This talk is about a small designed protein, a minibinder of 65 residues, and its target, NADP-dependent malic enzyme.

Target sequence: MNDDLDSTTKQEALNYHSRGGKPGKISIMPTKPLSTQYDLSLAYSPGVAAPCLEIAKNPEVVYDYTAKSNCVAVISNGTAVLGLGNIGPLAAKPVMEGKAVLFKRFADIDAVDIEVGTENIEILSMQ
Starting binder sequence: MIIAEGYLRPGQIKLEFEQKDDEKIEYSEESFNKFLEEQKKLNPNISEEDEKLLRIIFKILLGVI

Predicted structure:
Amino acid sequence: MNDDLDSTTKQEALNYHSRGGKPGKISIMPTKPLSTQYDLSLAYSPGVAAPCLEIAKNPEVVYDYTAKSNCVAVISNGTAVLGLGNIGPLAAKPVMEGKAVLFKRFADIDAVDIEVGTENIEILSMQ
Amino acid sequence: MIIAEGYLRPGQIKLEFEQKDDEKIEYSEESFNKFLEEQKKLNPNISEEDEKLLRIIFKILLGVI
């Protein structure tokens, strides 16, 4: 089962997840320029008030002005992880990052993985 | 336990999925159809293209791909 990895494949997988100066498989990429003070004045204060006020008038336009239109959260407490059993939330993170990048690769869905302690996961999902 | 919640482009398909600690959901046409029926309750206008997307999503959530 989870012991099918040979030592060469194991080492390549470890290198894959750590190489390039950036650990893991996920990074955040803003979709708009942020290099000038004018850019910042649109992205945040004071320009960000404009879409906020439009959404307050008509909540349906949240899908026109924010990433809510294409965003999935995958929340896990590290149990039931791909035949590895309960390995805890930290050890589950590479698997959950894997699901998120597959969402992008195969479905063009932006996803974020969130790992939480066992006692908190049901509270978060109720939001 | 795994929860997946959110919206798919262009914000027309609401996704909800939960696999509890004591559940073993294996991929099959039966389990996909059950998942799909639950998504149809949330999203009454699911197209055939949406079903193809949901099948890919379901496979990823279950670790099949």

Everything you will hear, structures and outcomes alike, was computed; nobody has tested any of it at the bench.

The first mutant carried two mutations in the binder's second helix: aspartate in place of Ile60 and phenylalanine in place of Leu61. The flag on this pair was a possible loss of predicted affinity, so the starting design stayed as the working design. In it, Ile60 lay against the target's Lys99, Leu102 and Phe103, Leu61 lay against Phe103, and the backbone of both residues hydrogen-bonded to Lys99. The mutant could not be placed reliably, so its new contacts are unknown. A charged aspartate probably suited the greasy Leu102 and Phe103 poorly, but the two mutations were not separated.

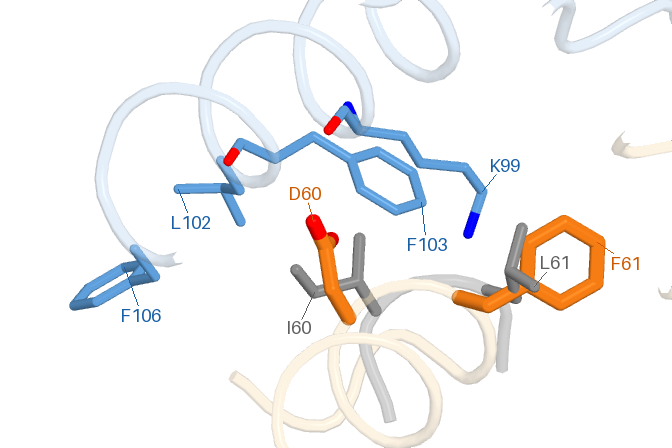
Aspartate in place of the binder's Ile60 and phenylalanine in place of Leu61, near the target's Lys99, Leu102, Phe103 and Phe106; the old side chains are gray, the new ones orange and the target's residues blue. In every panel, a dashed line is a polar contact in that particular model; the text goes by what most predictions agree on, which may be fewer bonds.

Next came asparagine in place of Leu8, on the binder's first strand, with leucine in place of Asp21, in a loop. Once both were made, the interaction with the target was predicted to be preserved about as in the working design, which did not change. Asn8 still touched the target's Ile109, as Leu8 had. Leu21 gave up Asp21's hydrogen bond to Thr79 but kept contact with that residue. Perhaps asparagine, being polar but uncharged, was mild enough for position 8.

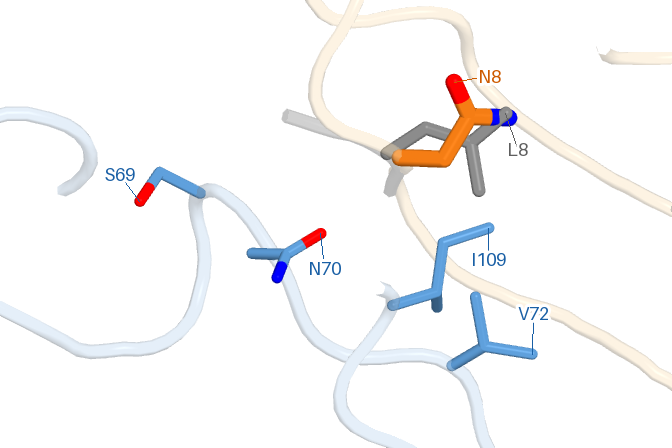
Asparagine in place of the binder's Leu8, with the target's Ser69, Asn70, Val72 and Ile109.

The third mutant had glycine in place of Met1, at the binder's very start, and asparagine in place of Glu5, on the first strand. Together they seemed to leave predicted affinity intact, and the working design stayed as it was. Met1's side chain had rested on the target's Ile121 and Glu122, and glycine lost that, though its backbone still hydrogen-bonded to Asn77 and Thr79. Asn5 kept the backbone pairing with Ala73. That pairing doesn't depend on the side chain, which may be why the swap at position 5 was tolerated.

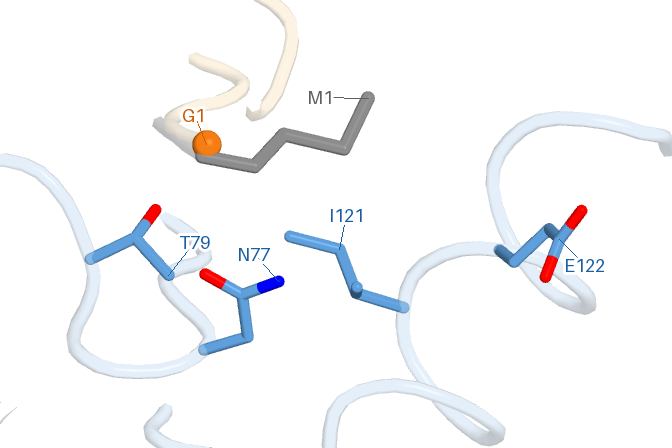
Glycine in place of the binder's Met1, beside the target's Asn77, Thr79, Ile121 and Glu122.

Then we had glycine in place of Ala4, on the first strand, and asparagine in place of Leu15, on the second. Following these mutations, the target was expected to be bound worse than by the working design, which was kept. Ala4 had made only light contact with the target's Val72, Ala73 and Val74, while Leu15 sat squarely against Val72. The mutant's pose was too uncertain to read. Putting a polar asparagine against a valine is a plausible cause, though glycine at position 4 may have contributed.

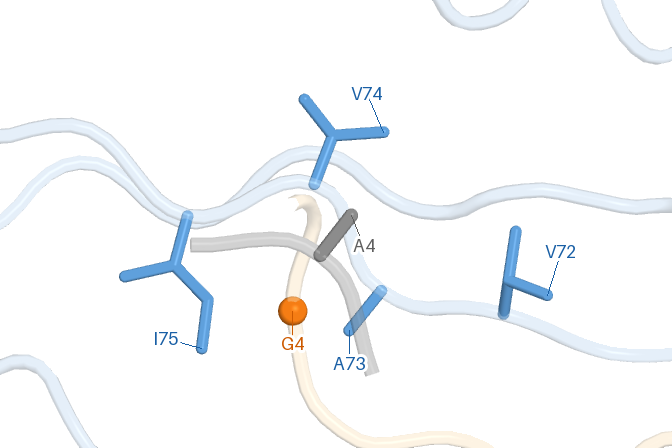
Glycine in place of the binder's Ala4, by the target's Val72, Ala73, Val74 and Ile75.

The following mutant put methionine in place of Gly6, on the first strand, and lysine in place of Ile56, on the second helix. With both made, the binder was predicted to bind the target worse, and the working design held. Gly6 had lain lightly along the target's Cys71 and Val72, and Ile56 had brushed Phe106. No trustworthy pose came back. One guess is size: methionine is far bulkier than glycine where the strands run close. Lysine's charge near Phe106 is an equally open suspect.

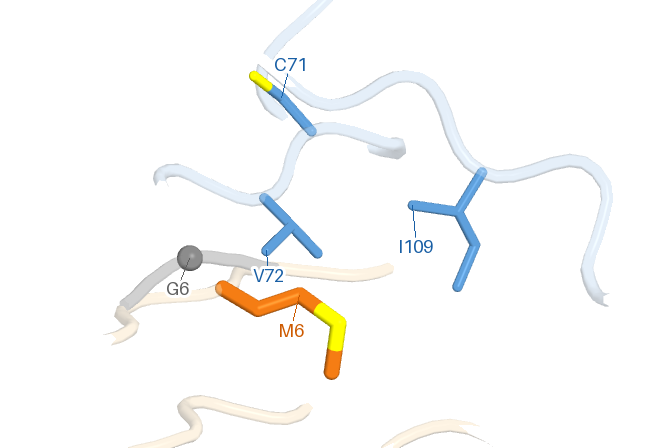
Methionine in place of the binder's Gly6, near the target's Cys71, Val72 and Ile109.

Histidine in place of Arg9, in a loop, was then paired with valine in place of Ile60, on the second helix. Applied to the working design, the pair was predicted to be binding-neutral, and nothing was carried forward. His9 touched the target's Ser69 and Asn70 as lightly as Arg9 had. Val60 kept everything Ile60 had: the backbone hydrogen bond to Lys99 and the contacts with Lys99, Leu102 and Phe103. Valine is only slightly smaller than isoleucine and just as greasy, which fits the result.

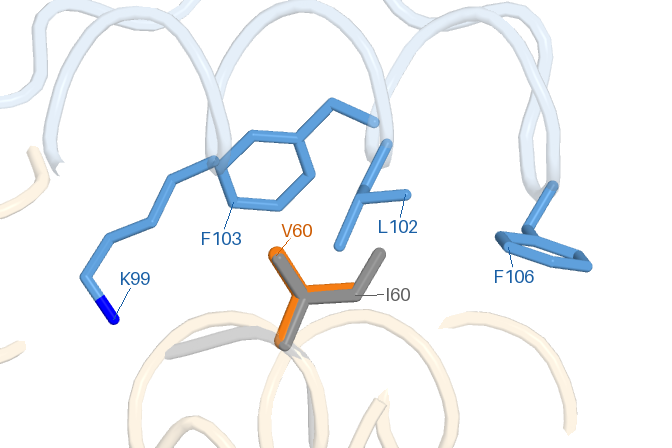
Valine in place of the binder's Ile60, among the target's Lys99, Leu102, Phe103 and Phe106.

Another mutant combined valine in place of Ile3, on the first strand, with methionine in place of Arg9. The flag here was a possible no-op for predicted affinity, and the working design remained. Ile3 had paired through its backbone with the target's Ile75 and rested its side chain on Ile121 and Ser125. The mutant's own contacts could not be modelled reliably, so they can't explain the result. Still, swapping isoleucine for valine is a small change.

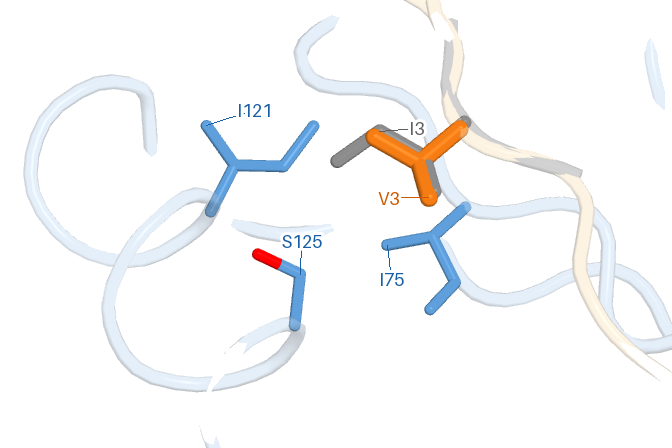
Valine in place of the binder's Ile3, facing the target's Ile75, Ile121 and Ser125.

Alanine in place of Tyr7, on the first strand, came next, with isoleucine in place of Leu15, on the second. Once these were made, the interaction with the target was predicted to be about as strong as before, and the working design was unchanged. Ala7 lost the aromatic ring's contacts with the target's Tyr63 and Lys68 but kept the backbone pairing with Cys71. Ile15 stayed against Val72, as one might expect of a greasy side chain of the same size. Nearby, the binder's Leu53 picked up contact with Ile109, which may have offset some of the loss.

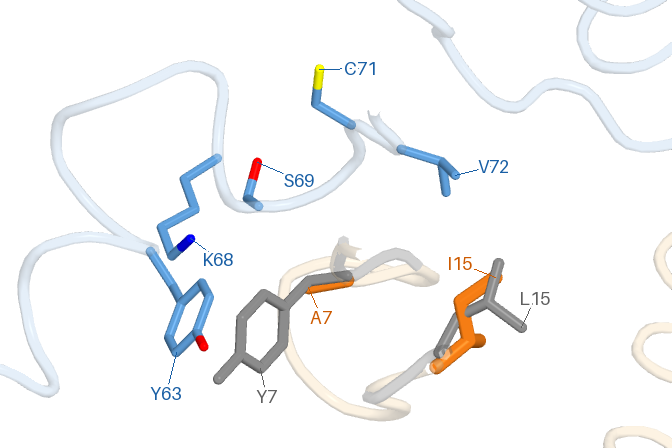
Alanine in place of the binder's Tyr7 and isoleucine in place of Leu15, with the target's Tyr63, Lys68, Ser69, Cys71 and Val72.

Position 15 came up again, now as tyrosine in place of Leu15, with phenylalanine in place of Leu61 on the second helix. This mutant seemed to diminish predicted affinity, so it was dropped. Leu15 had covered the target's Val72, and Leu61 had covered Phe103 while its backbone hydrogen-bonded to Lys99. The new pose was not dependable. Both newcomers are larger than leucine, so crowding is a reasonable guess, but we can't say at which site.

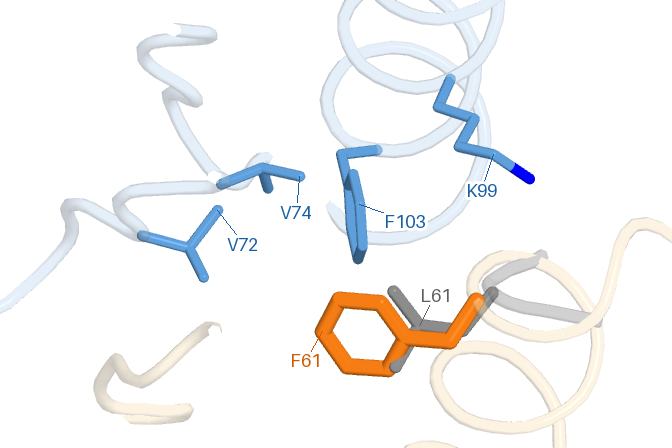
Phenylalanine in place of the binder's Leu61, near the target's Val72, Val74, Lys99 and Phe103.

The next mutant carried glutamine in place of Ile60 and leucine in place of Gly63, in the loop after the second helix. Following these mutations, the target was expected to be bound worse than by the working design, which stayed put. Ile60 had its usual place against the target's Lys99, Leu102 and Phe103; Gly63 only grazed Lys99. No firm pose was available for the mutant. Glutamine's polar side chain seems a poor match for Leu102 and Phe103, though the leucine could share the blame.

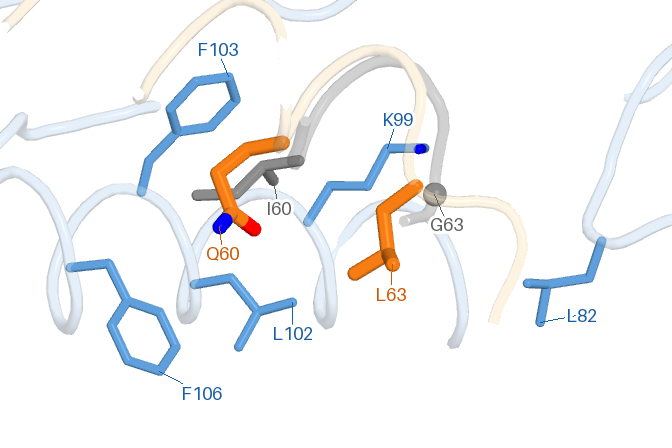
Glutamine in place of the binder's Ile60 and leucine in place of Gly63, around the target's Leu82, Lys99, Leu102, Phe103 and Phe106.

After that came isoleucine in place of Glu5, on the first strand, and arginine in place of Gln12, on the second. With these made, the binder was predicted to bind the target better, and the mutant became the working design. The contacts hardly say why. Ile5 kept the backbone pairing with Ala73, neither Gln12 nor Arg12 held a lasting contact with the target, and the binder's Met1 even lost its backbone pairing with Thr79. The gain belongs to the pair, and its cause is unclear.

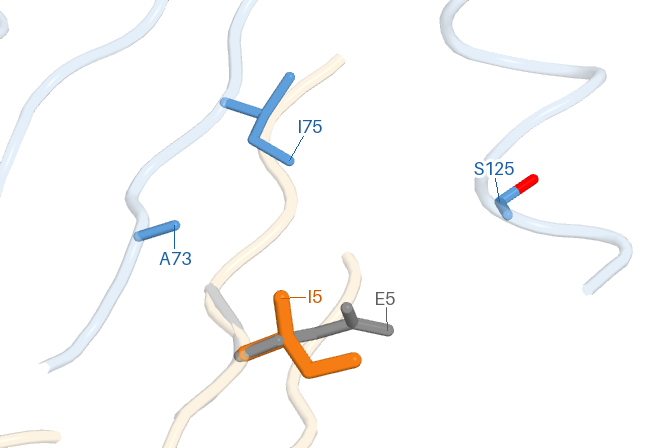
Isoleucine in place of the binder's Glu5, by the target's Ala73, Ile75 and Ser125.

On that background, isoleucine replaced Leu8, on the first strand, and arginine replaced Leu53, on the second helix. Applied to the working design, the pair was predicted to favor binding, and both mutations were carried forward. Ile8 kept the contact with the target's Ile109. Leu53 had rested on Ala107 and Ile109; Arg53 instead used its side chain to hydrogen-bond to the backbone of Ala107. That polar bond, which leucine cannot make, may account for some of the gain.

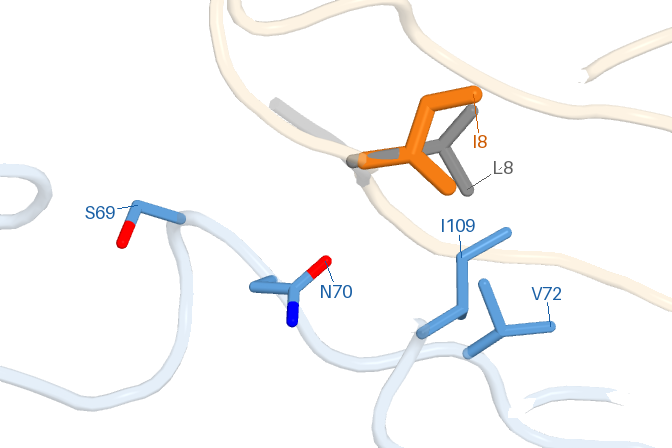
Isoleucine in place of the binder's Leu8, with the target's Ser69, Asn70, Val72 and Ile109.

The next mutant had tryptophan in place of Arg9, in the loop, and valine in place of Ile57, on the second helix. The flag was a possible gain in predicted affinity, and this became the new working design. On paper it gave up a lot: Arg9 had a salt bridge with the target's Asp108 and backbone hydrogen bonds to Ser69 and Asn70, and Trp9 kept only the contact with Asn70. Val57 held on to Phe103 but lost Ile109. In return, the binder's Tyr7 gained a hydrogen bond to Tyr63 and contact with Ser69, and Arg53 added a bond to the backbone of Asp108. Those neighboring gains may have outweighed the losses.

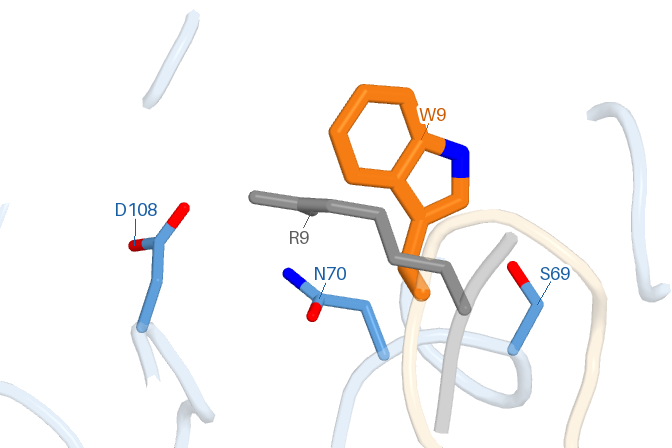
Tryptophan in place of the binder's Arg9, near the target's Ser69, Asn70 and Asp108.

Lysine in place of Ile8 was then combined with arginine in place of Leu61. Once both were made, the interaction with the target was predicted to be badly undermined, and the working design was kept. Ile8 had been touching the target's Ile109, and Leu61 had been against Phe103. The mutant had no pose we could trust. Two positive charges had been set against greasy target residues, which is the likeliest reason, though we can't apportion the damage.

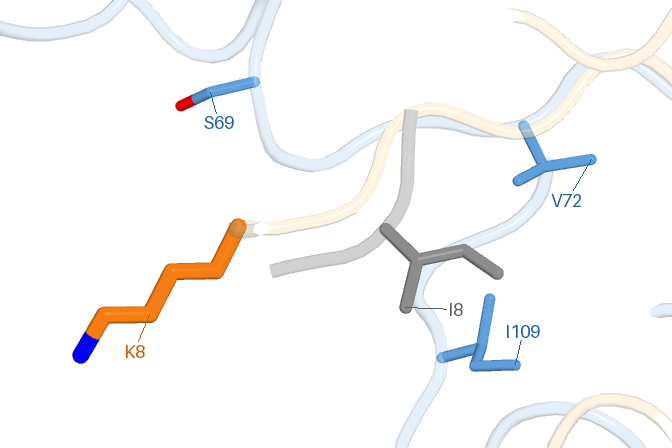
Lysine in place of the binder's Ile8, laid onto the earlier design's pose, with the target's Ser69, Val72 and Ile109.

Methionine in place of Ile2, on the first strand, went in with leucine in place of Ile65, at the binder's end. The pair seemed to diminish predicted affinity, and the working design stood. Curiously, both new side chains made firmer contact: Met2 with the target's Val74 and Lys99, Leu65 with Phe106. Elsewhere, though, the binder's Glu18 lost its hydrogen bond to Ser125, Arg53 lost its bond to the backbone of Asp108, and Ile56 lost Ala107. Perhaps those losses cost more than the local gains returned.

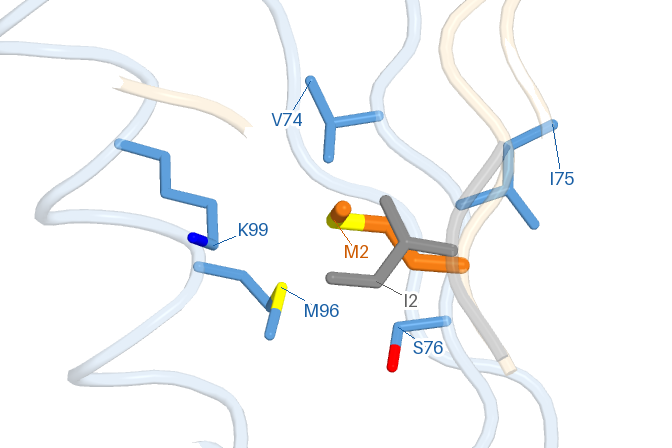
Methionine in place of the binder's Ile2, among the target's Val74, Ile75, Ser76, Met96 and Lys99.

Phenylalanine in place of Leu15 and serine in place of Glu18, both on the second strand, made up the next mutant. Following these mutations, the target was expected to be bound about as well as by the working design, which did not change. Phe15 kept the contact with the target's Val72. Ser18 is shorter than glutamate and lost the hydrogen bond to Ser125, while the binder's Arg53 gained contact with Ile109. That bond to Ser125 therefore looks dispensable, at least in this combination.

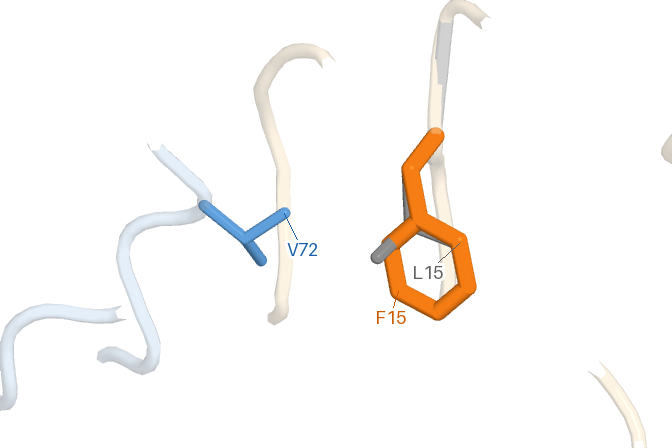
Phenylalanine in place of the binder's Leu15, against the target's Val72.

Then leucine returned in place of Ile8, along with serine in place of Lys20, in a loop. With these made, the binder was predicted to bind the target much worse, and the working design was retained. Leu8 still touched the target's Ile109, and Lys20 had made only slight contact with Ser125, which Ser20 lost. Around them, Tyr7 let go of Ser69, Arg53 lost the backbone of Asp108 and Ile56 lost Ala107. Those changes point the right way, but they hardly explain so large a drop.

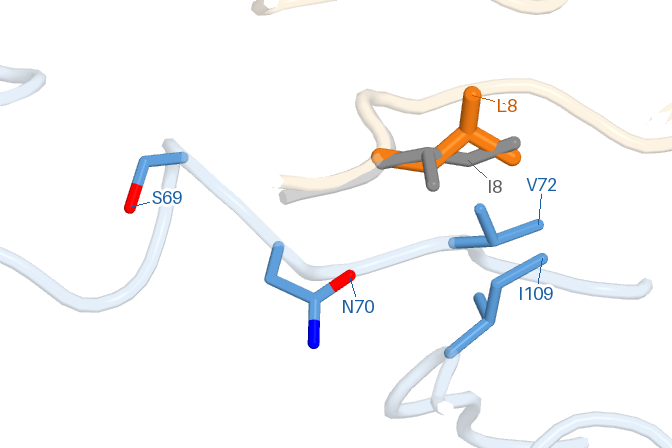
Leucine in place of the binder's Ile8, by the target's Ser69, Asn70, Val72 and Ile109.

Lysine in place of Trp9 was tried with methionine in place of Arg53. Applied to the working design, the pair was predicted to disfavor binding strongly, and it was set aside. Lys9 paired through its backbone with the target's Ser69 but lost Trp9's contact with Asn70. Met53 touched Ile109 but lost both side-chain hydrogen bonds to the backbone of Ala107 and Asp108, as an uncharged, greasy side chain would. Tyr7's bond to Tyr63 and Arg12's salt bridge with Glu60 went too. Losing that much polar contact may well explain the fall.

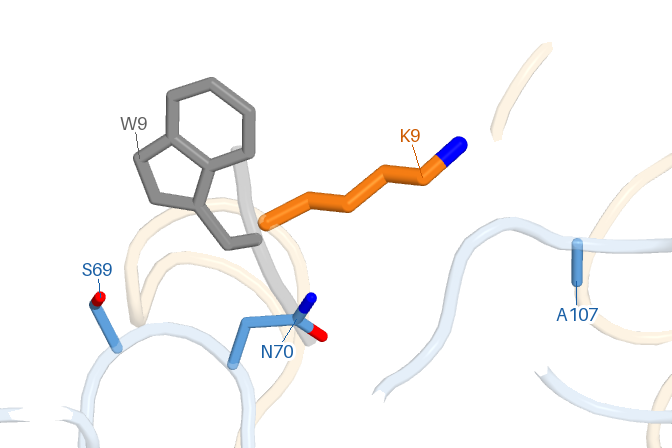
Lysine in place of the binder's Trp9, with the target's Ser69, Asn70 and Ala107.

One more mutant carried serine in place of Asp21, in the loop, and leucine in place of Ile60, on the second helix. The flag was a possible large loss of predicted affinity, so the working design stood. Ser21, smaller and uncharged, lost the hydrogen bond to the target's Thr79 and only skimmed Asn77. Leu60 kept its backbone bond to Lys99 and its contacts with Leu102 and Phe103, but no longer rested on Lys99 itself. Both sites lost something, and the contacts can't tell us which mattered more.

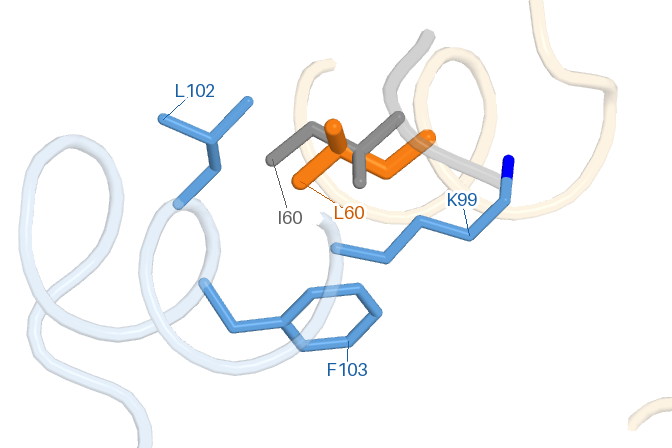
Leucine in place of the binder's Ile60, near the target's Lys99, Leu102 and Phe103.

That left the mutant with Trp9 and Val57 as the overall best. It also carried Ile5, Arg12, Ile8 and Arg53, and it was predicted to bind far better than the starting design.

Final binder sequence: MIIAIGYIWPGRIKLEFEQKDDEKIEYSEESFNKFLEEQKKLNPNISEEDEKRLRIVFKILLGVI

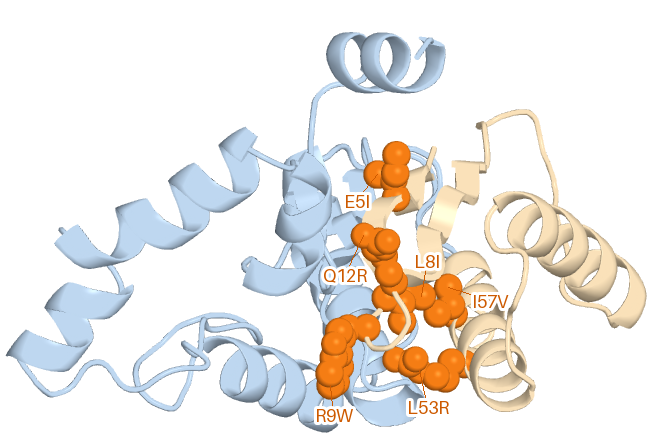
The whole final complex, with the target in pale blue, the binder in pale orange, and the side chains that differ from the start shown as orange spheres.

So what does this target want from a binder? The predictions favor a first strand that pairs, backbone to backbone, with the target's strand from Cys71 to Ile75. Binder positions 3, 5 and 7 do that work. Position 3 accepted isoleucine or valine. Position 5 tolerated asparagine, and isoleucine there was part of a gain. Tyrosine at 7 could be lost early on without a predicted cost, but in the final design it bonds to Tyr63.

On the second helix, position 60 wants a compact, greasy side chain against Lys99, Leu102 and Phe103. Isoleucine and valine served; aspartate, glutamine and leucine all appeared in weaker mutants, each with a partner. Leucine is the safe choice at 61, since phenylalanine and arginine both came with losses. Arginine at 53 is favored for reaching the backbone of Ala107 and Asp108.

Position 15, against Val72, took leucine, isoleucine or phenylalanine, while asparagine and tyrosine came with losses. At 8, facing Ile109, isoleucine did best, and lysine is the one to avoid. Tryptophan at 9 is favored beside Asn70, though histidine and methionine were harmless in place of the original arginine.

At 21, aspartate bonds to Thr79; leucine passed in one pair, and serine sat in a much weaker one. In short, keep charge away from Ile109 and Phe103, put polar side chains where they can reach exposed backbone, and be wary of bulk at Gly6. Since mutations came in pairs, treat each of these as a lead to test singly.